# Designing a minibinder against an archaeal PIN domain-containing protein

The site on this archaeal PIN domain-containing protein mixes acidic side chains, aromatic rings and exposed loop backbone. A binder has to cover the rings while giving the nearby polar groups partners to replace the water they lose.

Target sequence: MTILVDTGVLYADHDFDASRHDAASTVLNVIYDGEFGQPYVSDYIYDEAVTLTLRRSGSFEPAKQLGEKLRGAGSYPKAYEMLRVSAAVFADTVDIFERYDDQALSFTDAASVALCQRHDIDSIVSFDDDFDGIVNRVDPATV

Starting binder, 63 residues: MKIPPVEEVKGQEVLEVRERKLSGGKYLVIVIVRNGDRRWQLHFIVDDEEEAEELVEELRKRM

In silico complex, binder last:
């Protein structure tokens, strides 16, 4: 079993003051325990998570630290595998984004769906119910 | 090149240090720091209990 971890979960775990912090932290503890197998992130998710942290903190250091955690750099072990939105994944992403034109999917969300299909990833952990009916979603609140 | 977890928190206010055992014999060391008007959760995974206890002791010196 494998799982892709969405931006909102990564951010809410990192920001102790986030309203969804407890749910995010709980699901990530379960993931670190190995219950969903290998966790993945994407380079697009990395971009979103680190950029959001920089914007919310107004400070470079928390953004740097989240980036190090996701890459397994600095003092962090390599917990996540980072998937790249290659040219082929990008083409799939455009197709998915345009196919679900009546959904609230962001382009990053469409890329996550494309990556799950290409890499046979079982689920996405996300607070965003717009994934429902497109890819299997683990809701952090139900873990 | 890895750096020690105490280097990651250098220059930030350490508010809390917790420890949790993971399955498979690993340990999660959780550190809450203040940076600006928000608190941030850092966490480090180490391979054994003695290493985890030493890290917790080192981090708590910075509280």
């Amino acid at each position: 079993m494998t799982i892709l971890v969405d931006t909102g979960v990564l951010y809410a775990d990192h920001d102790f003051d986030a309203s969804r912090h407890d749910a995010a932290s709980t699901v990530l503890n379960v993931i670190y325990d190995g219950e969903f197998g290998q966790p993945y992130v994407s380079d697009y998710i990395y971009d979103e998570a680190v950029t959001l942290t920089l914007r919310r903190s107004g400070s470079f250091e928390p953004a740097k630290q989240l980036g190090e955690k996701l890459r397994g750099a600095g003092s962090y072990p390599k917990a996540y595998e980072m998937l790249r939105v290659s040219a082929a994944v990008f083409a799939d992403t455009v197709d998915i984004f345009e196919r679900y034109d009546d959904q609230a999917l962001s382009f990053t969300d469409a890329a996550s769906v494309a990556l799950c299909q290409r890499h046979d990833i079982d689920s996405i952990v996300s607070f965003d119910d717009d994934f429902d009916g497109i890819v299997n979603r683990v809701d952090p609140a139900t873990v | 090149m890895k750096i020690p977890p105490v280097e990651e928190v250098k220059g930030q206010e350490v508010l809390e240090v917790r420890e949790r055992k993971l399955s498979g014999g690993k340990y999660l060391v959780i550190v809450i720091v203040r940076n600006g008007d928000r608190r941030w959760q850092l966490h480090f995974i180490v391979d054994d209990e003695e290493e985890a206890e030493e890290l917790v002791e080192e981090l708590r010196k910075r509280m």

All structures and binding effects described here are computed, not measured. Each mutant is made from the working design, meaning the best binder so far. Target residues are labelled as such, and all others belong to the binder.

## Q12T+R39L

The predicted interface for Q12T+R39L is worse than that of the starting design. R39, on strand 3, pairs its backbone with target F16 and D17 and forms a salt bridge with that aspartate. Leucine keeps the backbone bonds but has no charge for the bridge. Loop position 12 only grazes the target with either side chain. The missing charge is a plausible cause, although I3 also loses its hold on target G74 and S75.

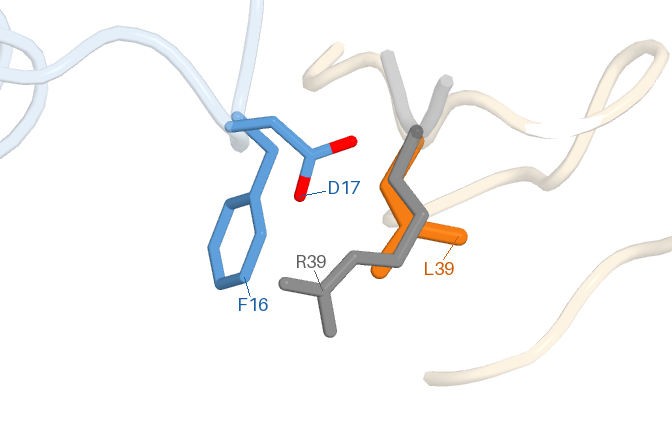
R39L beside target F16 and D17, with the old side chain gray, the new one orange and target residues blue. Here and below, any dashes link polar atoms that lie close in one sampled model; only those that persist from model to model count as bonds in the text.

## E8S+L42F

Let's talk about E8S+L42F. It is predicted to hurt binding. In helix 1, serine still hydrogen-bonds to target Q65 and S75, but lacks glutamate's packing against target S75 and Y76. On strand 3, F42 adds target H14 to leucine's contact with target Q65. Either the lost packing or the bulkier ring could be responsible.

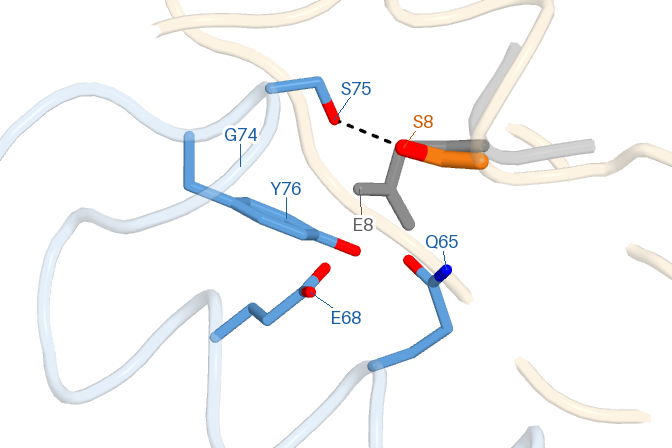
E8S with target Q65, E68, G74, S75 and Y76.

## S23A+L42P

If you make S23A+L42P, predicted binding drops sharply. The mutant cannot be placed reliably on the target, so its contacts are unknown. Alanine lacks the hydroxyl that loop residue S23 offers target D33. Proline replaces the leucine resting on target Q65 and, having no backbone NH, may distort strand 3.

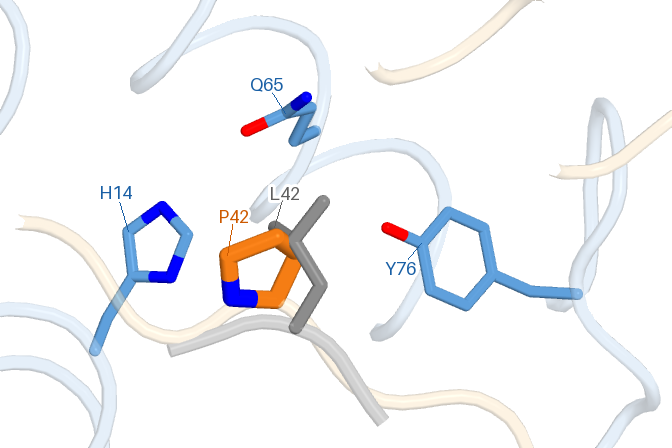
L42P with target H14, Q65 and Y76.

## R39K+F44I

The modelled interface for R39K+F44I is worse than the working design's. Lysine preserves arginine's contacts, including the salt bridge to target D17. Further along strand 3, F44 lies against target S75 and Y76, whereas isoleucine only brushes the tyrosine. I3 also loses its contacts. This suggests the ring matters, though the mutations are not separated.

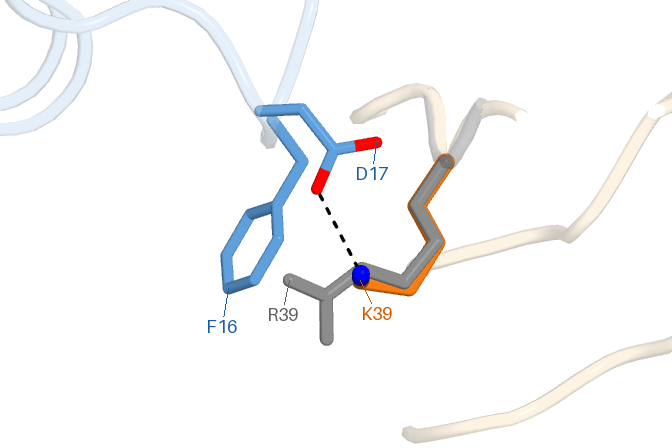
R39K with target F16 and D17.

## R18L+R39M

Consider R18L+R39M, which is expected to weaken binding. Methionine retains the backbone bonds and packing at target F16 and D17, but not the salt bridge. On strand 1, position 18 gives up only a marginal contact with target F16. The lost charge pair is again a likely explanation.

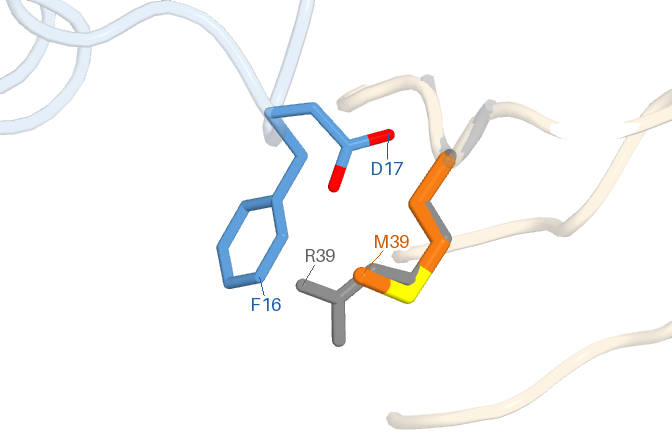
R39M with target F16 and D17.

## F44W

If you make F44W, predicted binding goes up. Tryptophan keeps the packing against target S75 and Y76, and its ring NH allows a hydrogen bond to that serine, which phenylalanine cannot make. E8 also gains a hydrogen bond to target S75, while I45 leaves target P77. An aromatic ring with a donor appears to suit this partly polar loop. F44W joins the working design.

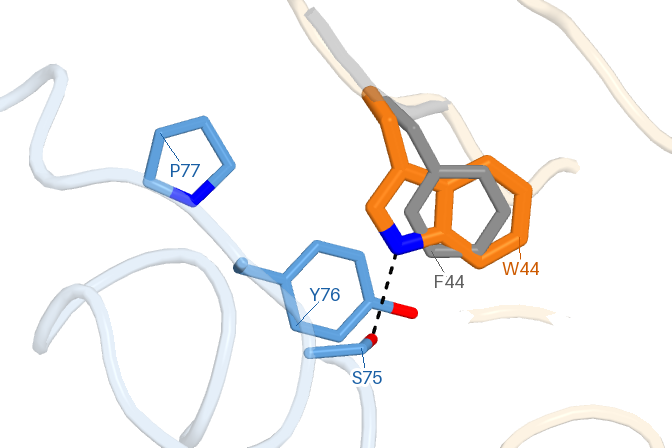
F44W with target S75, Y76 and P77.

## E8R+I45M

The computed interface for E8R+I45M is worse than that of the new working design. E8 sits near target E61 and E68, so a positive charge looks attractive. Yet arginine forms no salt bridge and keeps only packing on target S75. The hydrogen bonds from positions 2, 3 and 8 disappear, which may explain the result. On strand 3, M45 meets target Y32 as isoleucine does.

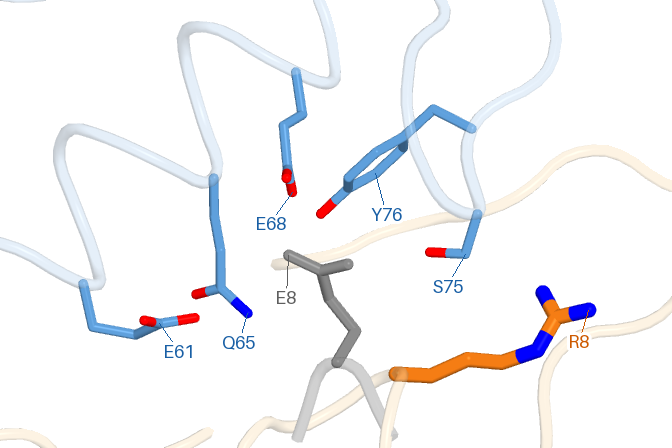
E8R with target E61, Q65, E68, S75 and Y76.

## L22I+D37R

Let's talk about L22I+D37R. It is predicted to hurt binding badly. On strand 1, L22 covers target Y32, but isoleucine lies against target D33, a poorer partner for a hydrocarbon. Loop position 37 hardly reaches target D17 with either charge, and E8 loses a hydrogen bond to target S75. These modest shifts do not fully explain so large a loss.

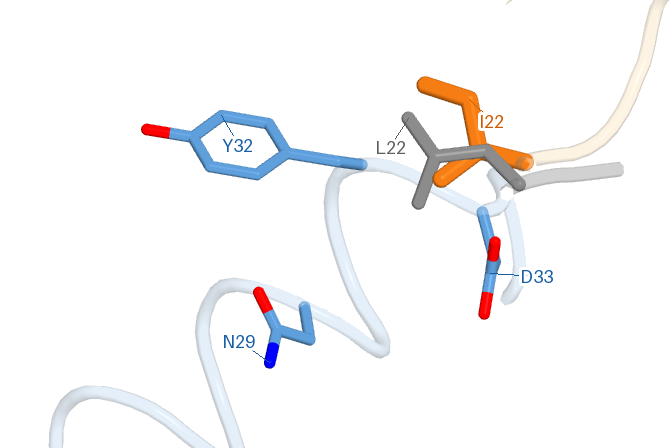
L22I with target N29, Y32 and D33.

## L22Q+I45Y

With L22Q+I45Y, expected binding falls steeply. Y45 stays on target Y32 and adds a hydrogen bond to target N29, but Q22 only skims target N29 and D33. Positions 22 and 28 both lose their packing on target Y32, and S23 loses its backbone bond to target D33. The pair seems to loosen this whole edge of the interface.

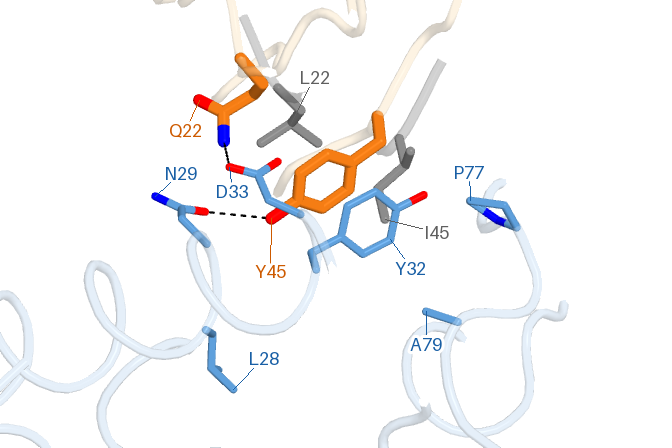
L22Q+I45Y with target L28, N29, Y32, D33, P77 and A79.

## K2R+P5V

The predicted interface for K2R+P5V is worse than the working design's. K2, in the N-terminal loop, hydrogen-bonds to the backbone of target G72 and Y76, while arginine finds no lasting partner. In helix 1, valine retains little of proline's contact with target S75. I3 also comes away, and new contacts from P4 and E8 apparently fail to compensate.

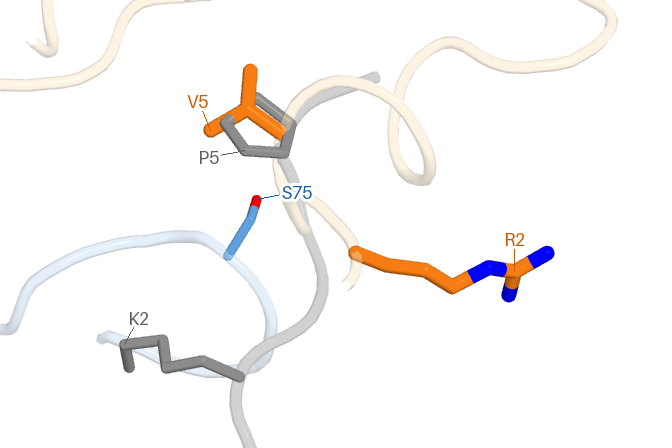
K2R+P5V near target S75, with the old binder laid onto the new pose.

## L28S+I45P

Take L28S+I45P, which is predicted to help binding. On strand 2, serine trades leucine's packing on target Y32 for a hydrogen bond to target N29. P45 keeps target Y32 covered and also reaches target P77. Nearby, G24 gains a hydrogen bond to target D33, and H43 exchanges one to target Y32 for one to target D13. The rearranged polar network may drive the gain, but neither mutation can be credited alone. Both join F44W in the working design.

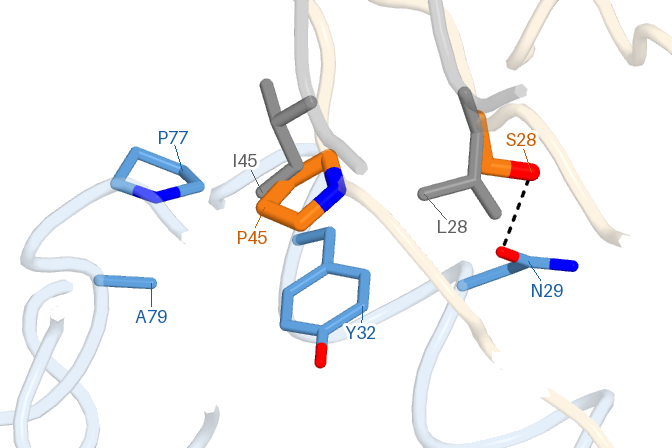
L28S+I45P with target N29, Y32, P77 and A79.

## L42V

If you make L42V, modelled binding goes far down. The shorter, β-branched valine contacts target Y76 instead of target Q65. Further away, S28 and H43 lose their hydrogen bonds to target N29, and G24 loses its bond to target D33. Leucine's shape probably helps seat the sheet so that these bonds can form.

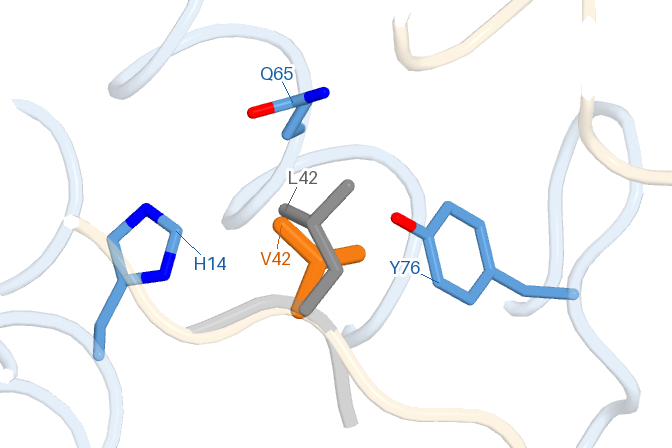
L42V with target H14, Q65 and Y76.

## E8K+R39P

The computed interface for E8K+R39P is far worse than the working design's. No dependable bound structure emerges to explain it. Chemically, proline removes both the charge and the backbone NH from a residue that pairs with target F16 and D17. Lysine may also disturb the contacts E8 makes with target S75.

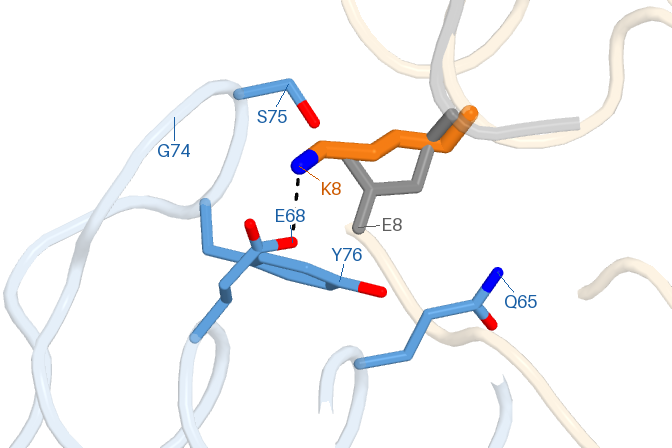
E8K with target Q65, E68, G74, S75 and Y76.

## E8L

Let's talk about E8L. It is expected to hurt binding. Leucine removes the like charge near target E68 and still touches target S75, but cannot hydrogen-bond through its side chain. The backbone bonds from I3 to target G74 and from G24 to target D33 also go. Glutamate's polar contact seems to be worth more than any repulsion costs.

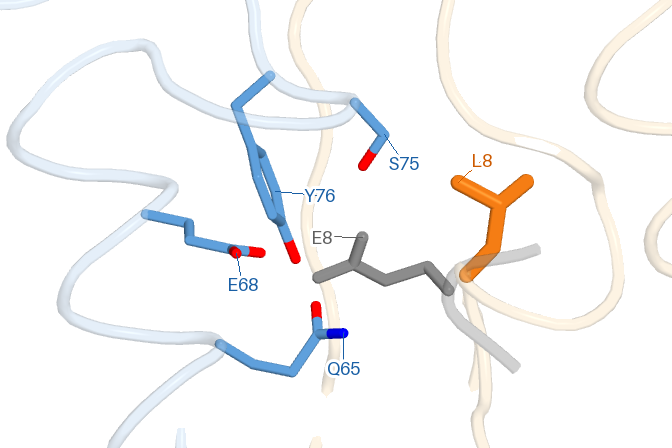
E8L with target Q65, E68, S75 and Y76.

## G36K+H43T

If you make G36K+H43T, predicted binding goes down. H43, on strand 3, hydrogen-bonds to target D13 and N29 and rests against target Y32. Threonine appears too short for this, merely grazing target Y32 and Y76, and S28 also loses its bond to target N29. These losses probably outweigh a new hydrogen bond from loop residue K36 to the backbone of target G58.

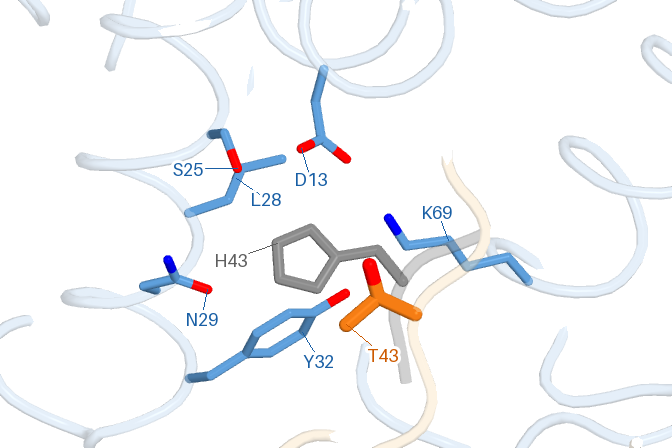
H43T with target D13, S25, L28, N29, Y32 and K69.

## E8Y+D37H

The modelled interface for E8Y+D37H is worse than the working design's. Tyrosine packs more broadly than glutamate and hydrogen-bonds to target E68, but gives up the bonds to target Q65 and S75. Position 37 remains at the fringe of target D17. S28 and H43 both lose their bonds to target N29, so the added packing may come at the expense of polar fit.

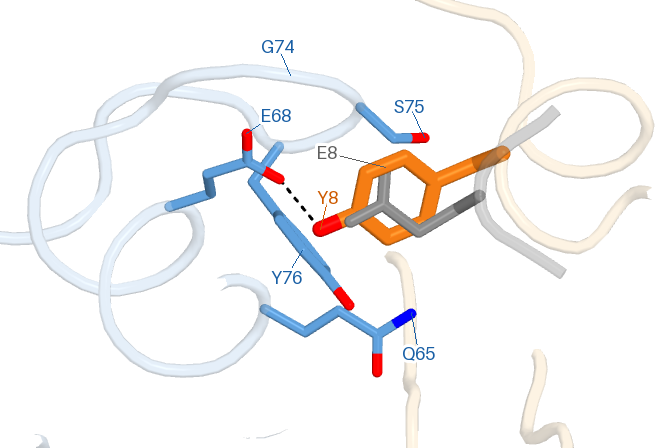
E8Y with target Q65, E68, G74, S75 and Y76.

## The final design: L28S+F44W+I45P

The best design carries L28S+F44W+I45P and is predicted to bind far better than the start, with a confidently modelled interface.

Final sequence: MKIPPVEEVKGQEVLEVRERKLSGGKYSVIVIVRNGDRRWQLHWPVDDEEEAEELVEELRKRM

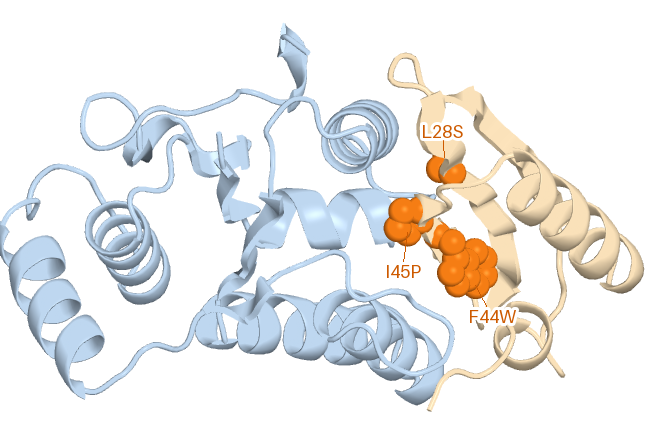
The final complex, with the target pale blue, the binder pale orange and the L28S, F44W and I45P side chains as orange spheres.

## What this target wants from a binder

The predictions favor an interface built on strand 3, with the backbones of R39 and Q41 paired to target F16 and H14. R38 and R39 supply positive charges for target D15 and D17. W40 lies among target Y11, H14, T53 and P62, while Q41 bonds to target D13, H21 and S25. Positions 38, 40 and 41 are never mutated, so their roles rest on modelled contacts alone.

Further along, the models favor leucine at 42, a hydrogen-bonding histidine at 43 and tryptophan at 44. Proline at 45 with a small polar residue at 28 suits the patch around target N29 and Y32. On the flanks, they favor keeping L22 and S23 near target D33, and K2, I3, P5 and E8 along the loop bearing target S75.

The predictions argue against shortening L42 to valine or replacing E8 merely because acids are nearby. On the less direct evidence of paired mutations, they also disfavor removing the charge at 39, shrinking 43 or 44, and placing proline at 39 or 42.